# Designing a minibinder against C-type lectin 37Da

Let's begin with a tyrosine, the first of two that sit side by side in a strand near the start of our target. Its broad aromatic ring is tipped with a hydroxyl, so it can make both greasy and polar contacts. It belongs to the C-type lectin domain of C-type lectin 37Da, from Drosophila melanogaster.

Here is the target: INESYYVFGQTKVNWYVAYENCRRLQSELVTFETAEEFDAIAAFLNARGDRSEHWTSGNDLGKTGTHYWFSNAQLVTIKRWAPKQPDNAGGREHCIHLGYIYGYSTEFQLNDRPCHNHASSLFK

And here is our starting minibinder, 87 residues long: NKSLNRKYHFIFDFPGDEEDGAKLAKVLRKKIKELKKKYEKELDSAKTYEELDKVVNKIFNEASEEGRKFLKKKGKEELFSPHKLVN

Every structure and outcome I describe is computed, and none is measured. At the outset, the model cannot place this binder on the target with confidence. Each variant is made from the best design so far, which I call the working design, and is compared with it. All substitutions are in the binder.

1. From what the model says, H9N/A22F likely has no real effect on binding. Binder His9, in the first strand, becomes a smaller polar residue, and Ala22, in the first helix, acquires an aromatic ring. There is no reliable pose before or after, so I have no contacts to interpret, and the starting sequence remains the working design.

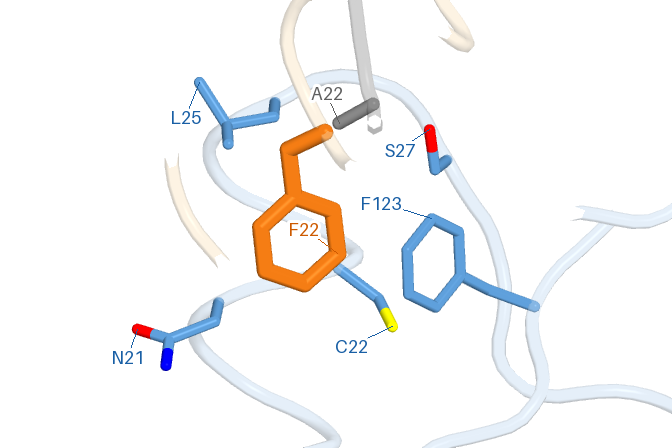
A22F is shown with the old side chain in gray, the new one in orange, and target residues including Asn21, Leu25 and Phe123 in blue. The close-ups each come from a single predicted structure, whose polar contacts are dashed; the text goes by what most predictions agree on, which may be fewer bonds.

2. The way I see the prediction, K36N is a non-event for binding. A long, positive lysine in the binder's first helix gives way to a short, neutral amide. The binder still finds no definite place on the target, and we leave this substitution behind.

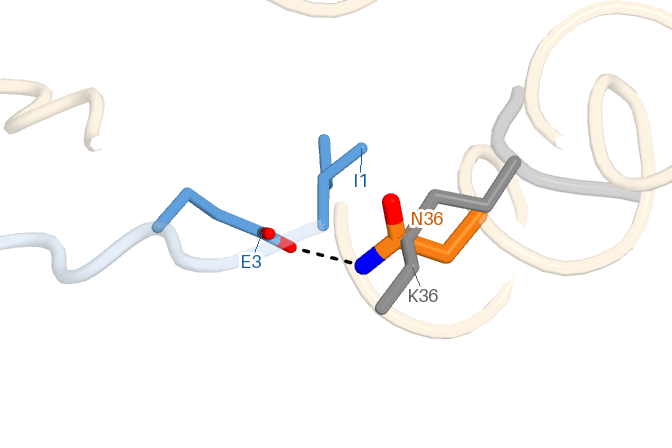
K36N is shown with target Ile1 and Glu3.

3. The model suggests that K7H/F12W leaves affinity for the target higher than before. Both positions lie in the binder's first strand, and we now have a confident pose. Binder His7 rests against target Asn2 and Glu3 and hydrogen-bonds to Ser4. Binder Trp12 lies against target Tyr5, our opening tyrosine, and Val7, while its backbone pairs with Tyr6 and Phe8, as neighboring strands do in a sheet. The larger ring plausibly covers this hydrophobic surface better, but I cannot divide the credit between the substitutions. Both enter the working design.

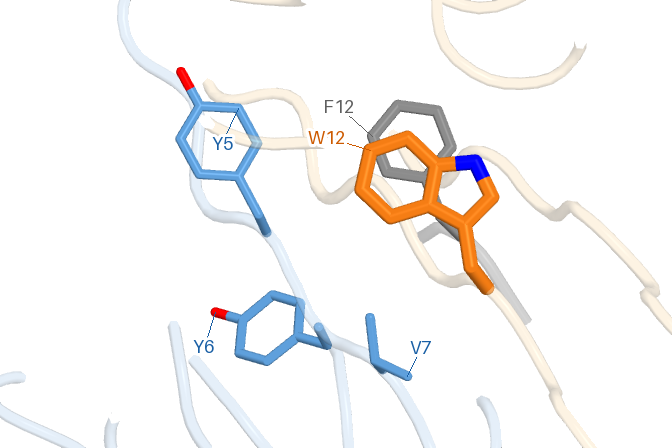
F12W appears beside target Tyr5, Tyr6 and Val7.

4. Going by the model, F10V/N87Y likely diminishes binding. In the working design, binder Phe10 contacts target Glu3 and Tyr5 and makes backbone hydrogen bonds with Ser4 and Tyr6. Binder Asn87, in the second strand, touches target Glu36. With the substitutions, the pose becomes uncertain. Valine suits strands, so I suspect the missing ring more than the backbone, although the new tyrosine could also be responsible. We keep neither.

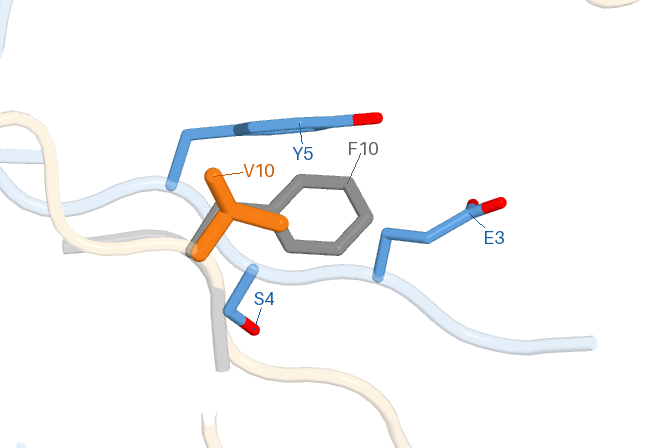
F10V is drawn with target Glu3, Ser4 and Tyr5.

5. As I see it, D17P/E18D is a predicted gain for binding. Binder Asp17, in a loop, only grazes target Thr11, and proline there makes no lasting contact. Next door in the first helix, binder Glu18 contacts target Thr11, Ser121 and Phe123, with hydrogen bonds to Ser121. The shorter Asp18 sits against target Gly9 and Phe123 and hydrogen-bonds to the backbone of Gln10 and Thr11 and to the Thr11 side chain. Elsewhere, binder Phe14 loses its backbone bond to target Phe8, and binder Pro15 and Ala25 lose packing against target Gln10 and Val7, respectively. Perhaps proline steadies the start of the helix while aspartate fits the target's loop. We carry both forward.

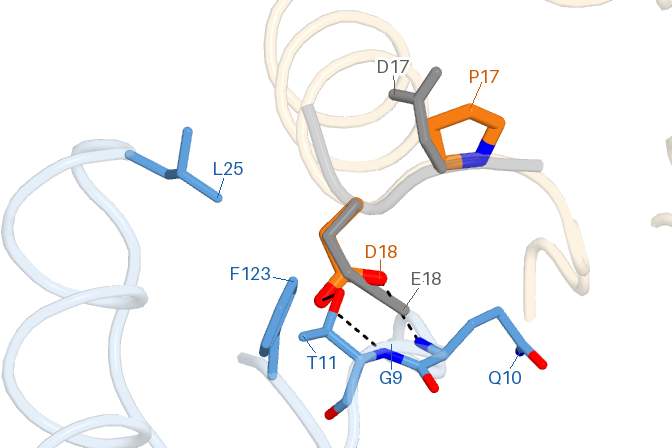
D17P/E18D is shown with the old binder laid onto the new pose, near target Gly9, Gln10, Thr11 and Phe123.

6. The model suggests that H7Y/I11M leaves affinity lower than before. Binder His7 has been supplying a hydrogen bond to target Ser4, while binder Ile11, in the same strand, nestles among target Tyr6, Phe8, Ile41 and Phe44. With a bulkier ring at one position and a more flexible chain at the other, the binder no longer docks convincingly. Either could be the cause, and the working design stands.

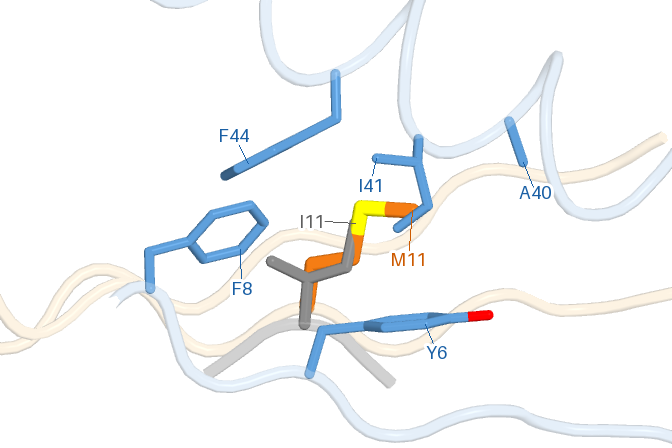
I11M appears among target Tyr6, Phe8, Ala40, Ile41 and Phe44.

7. From what the model says, R29Y/L85Y likely weakens binding. Binder Arg29, in the first helix, leans on target Tyr5 and hydrogen-bonds to the backbone of Lys124. Tyrosine preserves the packing but drops that bond. In the second strand, replacing binder Leu85 with tyrosine shifts its contact from target Ala40 to Phe44. The lost bond is a reasonable suspect, though this pair alone cannot establish it. Neither substitution stays.

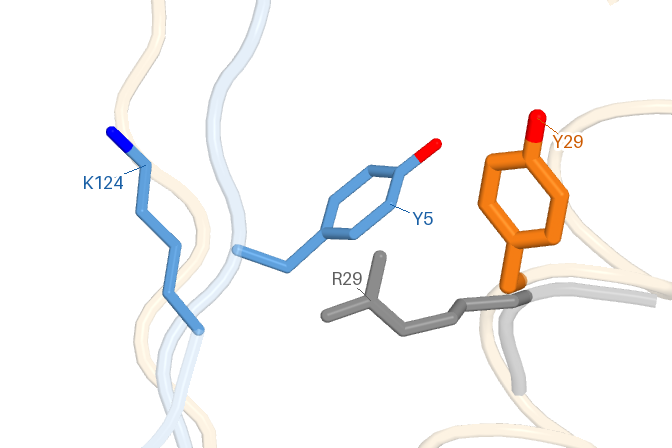
R29Y is shown with target Tyr5 and Lys124.

8. The way I read the prediction, I11K/K36S is a large loss for binding. Lysine brings a charge to the hydrophobic patch that binder Ile11 occupies, and serine removes the charge behind binder Lys36's salt bridge to target Glu3. No dependable pose survives. Burying a charge and breaking an ion pair can each be costly, so both may contribute. We discard the pair.

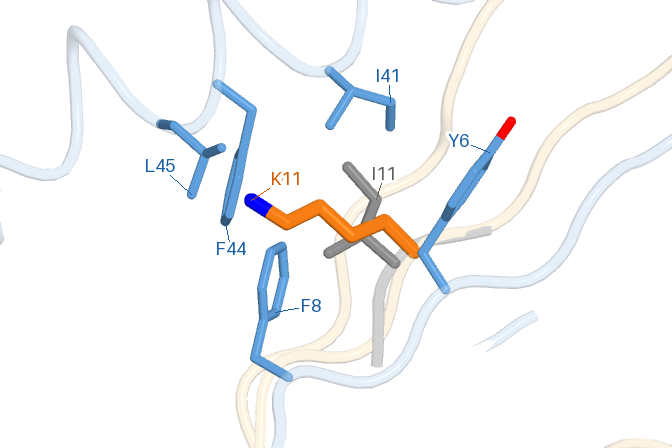
I11K is shown with the variant laid onto the earlier design's pose, among target Tyr6, Phe8, Ile41 and Phe44.

9. The model suggests that I11M/K36R lowers affinity for the target. Yet binder Met11 retains isoleucine's partners and adds target Ala40, and binder Arg36 preserves the salt bridge to target Glu3. The binder's first strand even gains backbone bonds to target Asn2 and Phe8. On the other side, binder His9 loses its hydrogen bond to target Tyr6 and its contact with Glu37, and binder Asp18 leaves target Gly9. These mixed changes do not clearly explain the result. The working design is unchanged.

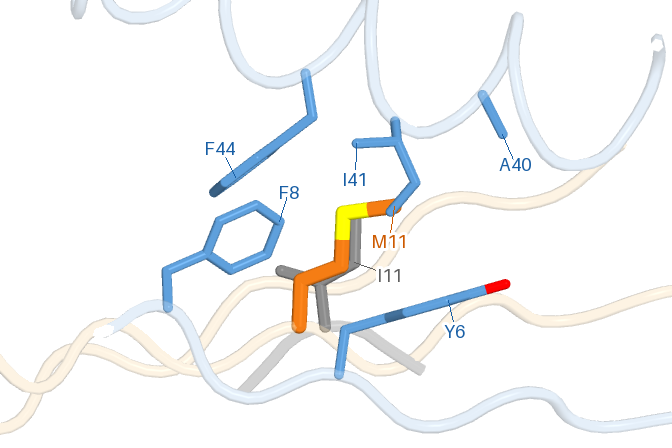
I11M is drawn with target Tyr6, Phe8, Ala40, Ile41 and Phe44.

10. To my eye, R29E/I32V is a predicted loss for binding. Both positions in the binder's first helix normally touch target Tyr5. Binder Glu29 still does, but lacks arginine's hydrogen bond donors and loses the link to target Lys124. The smaller valine leaves Tyr5 and merely brushes target Glu3. Binder Lys26 gains a hydrogen bond, while binder His9 and Asp18 each give one up. I infer a looser fit of the helix around the tyrosine, and we take neither substitution.

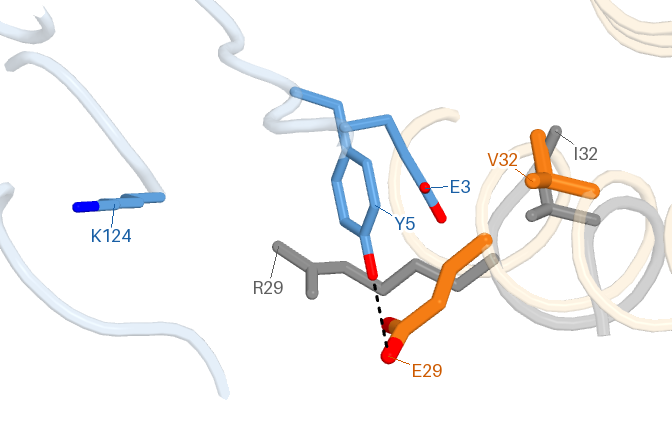
R29E/I32V appears with target Glu3, Tyr5 and Lys124.

11. According to the model, D13Y/G16N likely diminishes binding. Binder Asp13, in the first strand, forms a salt bridge with target Arg48. Tyrosine keeps the packing against target Phe44 and Arg48, adds Phe8 and hydrogen-bonds to Gln10, but the charge pair is gone. In the binder's loop, Gly16 skims target Gln10, whereas asparagine holds no steady contact. Among other shifts, binder Asp18 loses its bond to the target's Gln10 backbone. The salt bridge or glycine's flexibility may be worth more than the added packing, and both original residues stay.

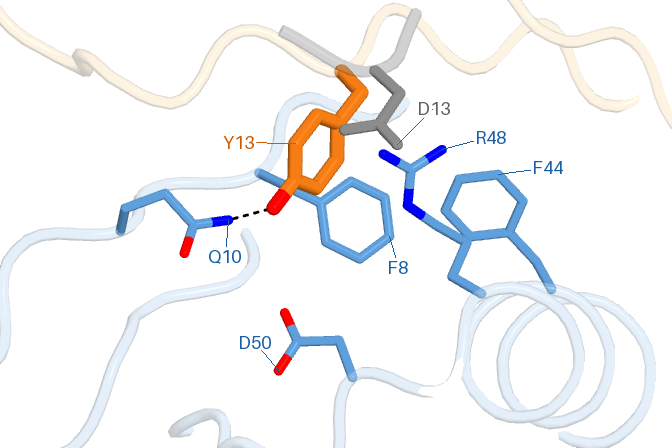
D13Y is shown with target Phe8, Gln10, Phe44 and Arg48.

12. The model suggests that Y8T/P15S leaves affinity below that of the working design. Binder Tyr8, in the first strand, pairs through its backbone with target Asn2 and Ser4, and threonine retains only the Asn2 pairing. In the binder's loop, serine just grazes target Gln10, as proline does. Binder His9 also loses its hydrogen bond to target Tyr6, and binder Ile11 its packing there. This looks like a loosening of the paired strands, and we pass over both substitutions.

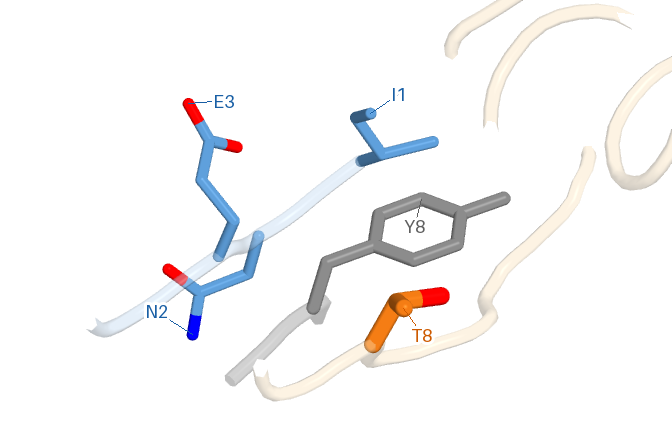
Y8T is drawn beside target Ile1, Asn2 and Glu3.

13. From what the model says, A22I likely reduces binding. Binder Ala22 touches target Leu25, and isoleucine reaches Phe123 as well. Binder Phe14, Gly16 and Pro17 gain contacts, but Asp18 loses its packing against target Gly9 and its bonds to the backbone of Gln10 and Thr11. My inference is that the extra bulk nudges the helix and unseats the aspartate. Alanine stays.

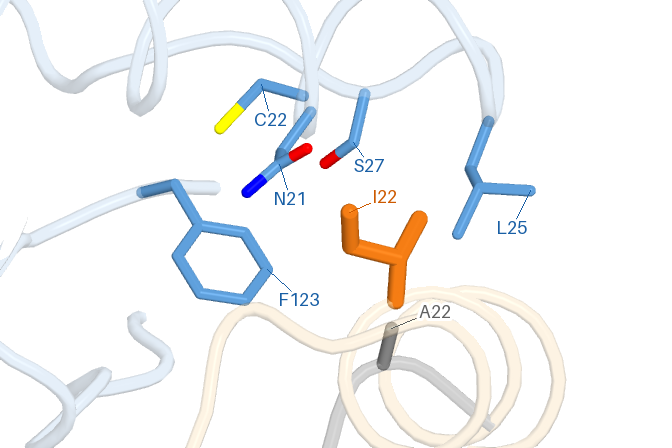
A22I appears with target Asn21, Leu25, Ser27 and Phe123.

14. The way I see it, Y8H is a computed loss for binding. Like threonine, histidine keeps the backbone bond to target Asn2 and loses the one to Ser4. Neighboring binder His7 trades its contacts with target Glu3 and Ser4 for a hydrogen bond to Asn2, and binder His9 loses its bond to target Tyr6. Tyrosine, which we retain, apparently helps keep the strands aligned, even though its bonds run through the backbone.

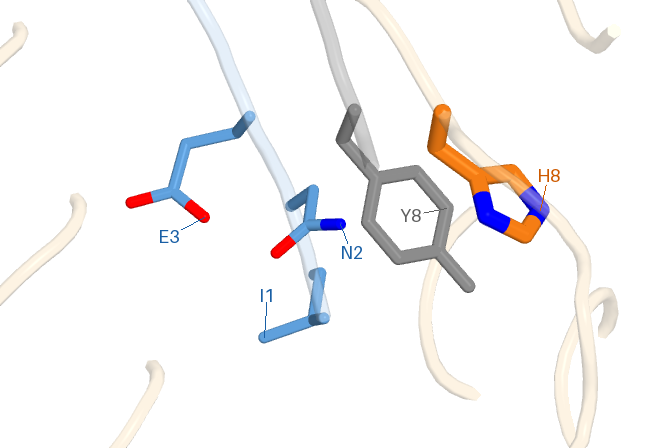
Y8H is shown beside target Ile1, Asn2 and Glu3.

15. The model suggests that R29Y alone leaves affinity lower than before. Again the contact with target Tyr5 survives and the hydrogen bond to the Lys124 backbone disappears. This time no second substitution clouds the comparison. Tyrosine and glutamate both lose that bond, so I infer that this position benefits from arginine's combination of reach and hydrogen bond donors. We keep Arg29 in the binder.

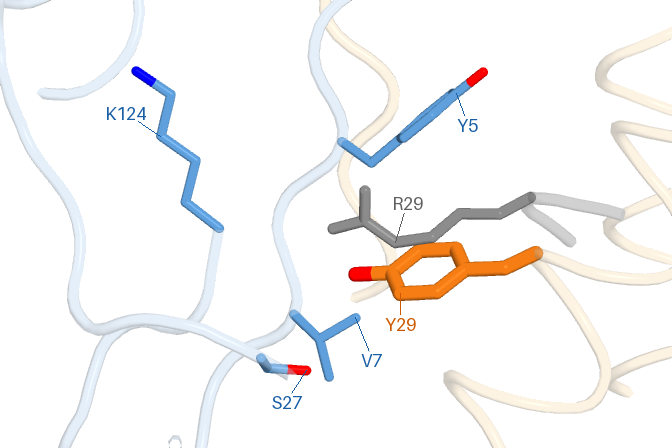
R29Y is drawn with target Tyr5, Val7, Ser27 and Lys124.

16. From what the model says, P15A likely enhances binding by a wide margin. In the binder's loop, alanine settles against target Gln10, which proline only brushes. Just upstream, binder Trp12 regains its backbone bond to target Phe8, and binder Phe14 pairs with both Phe8 and Gln10. The price is binder His9's hold on target Tyr6 and Glu37. Proline restricts the backbone around it, so its removal may let the strand pair farther along. Serine brought no such gain, perhaps because it came with Y8T, or because alanine itself fits better. P15A joins the working design.

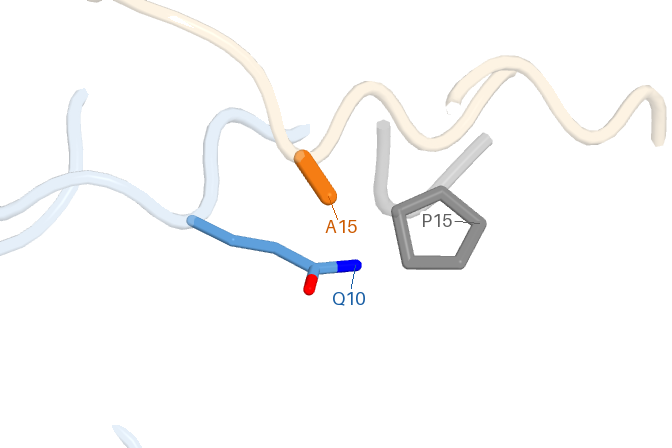
P15A is shown with target Gln10.

The best design overall carries K7H/F12W/P15A/D17P/E18D. It has a confidently modelled interface and is predicted to bind far better than the start.

Here is its sequence: NKSLNRHYHFIWDFAGPDEDGAKLAKVLRKKIKELKKKYEKELDSAKTYEELDKVVNKIFNEASEEGRKFLKKKGKEELFSPHKLVN

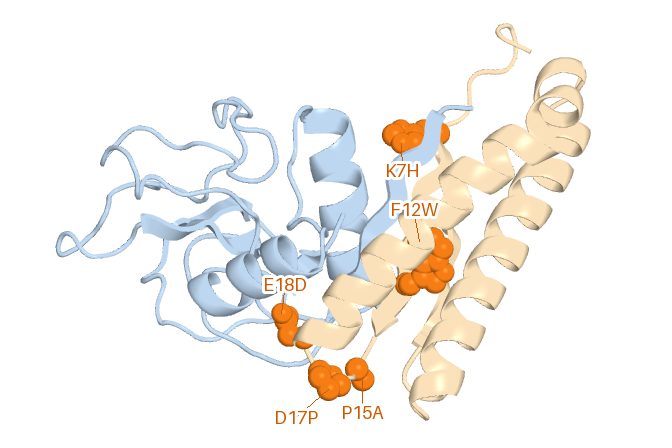
The whole final complex shows the target in pale blue and the binder in pale orange, with side chains that differ from the start as orange spheres.

So what does this target want? The predictions favor a binder strand whose backbone, at positions 8, 10, 12 and 14, pairs with the target from Asn2 to Gln10. All four binder residues are aromatic, with Phe10 and Trp12 against target Tyr5. Alongside them, binder His7 hydrogen-bonds to target Ser4, the branched, hydrophobic Ile11 meets target Phe8, Ile41 and Phe44, and the acidic Asp13 pairs with target Arg48.

Beyond the strand, they favor small binder residues at 15 and 22, and Pro17 together with Asp18, which in the final model hydrogen-bonds to target Asn21 and Ser121. The binder's helix should offer Arg29 and Ile32 to target Tyr5, with the arginine also reaching the backbone of target Gln26 and Lys124, and Lys36 to target Glu3.

The predictions argue against proline at binder position 15, isoleucine at 22, histidine at 8 and tyrosine at 29. On the less certain evidence of paired substitutions, they also discourage a charge at 11, smaller side chains at 10 and 32, and giving up the salt bridges at 13 and 36.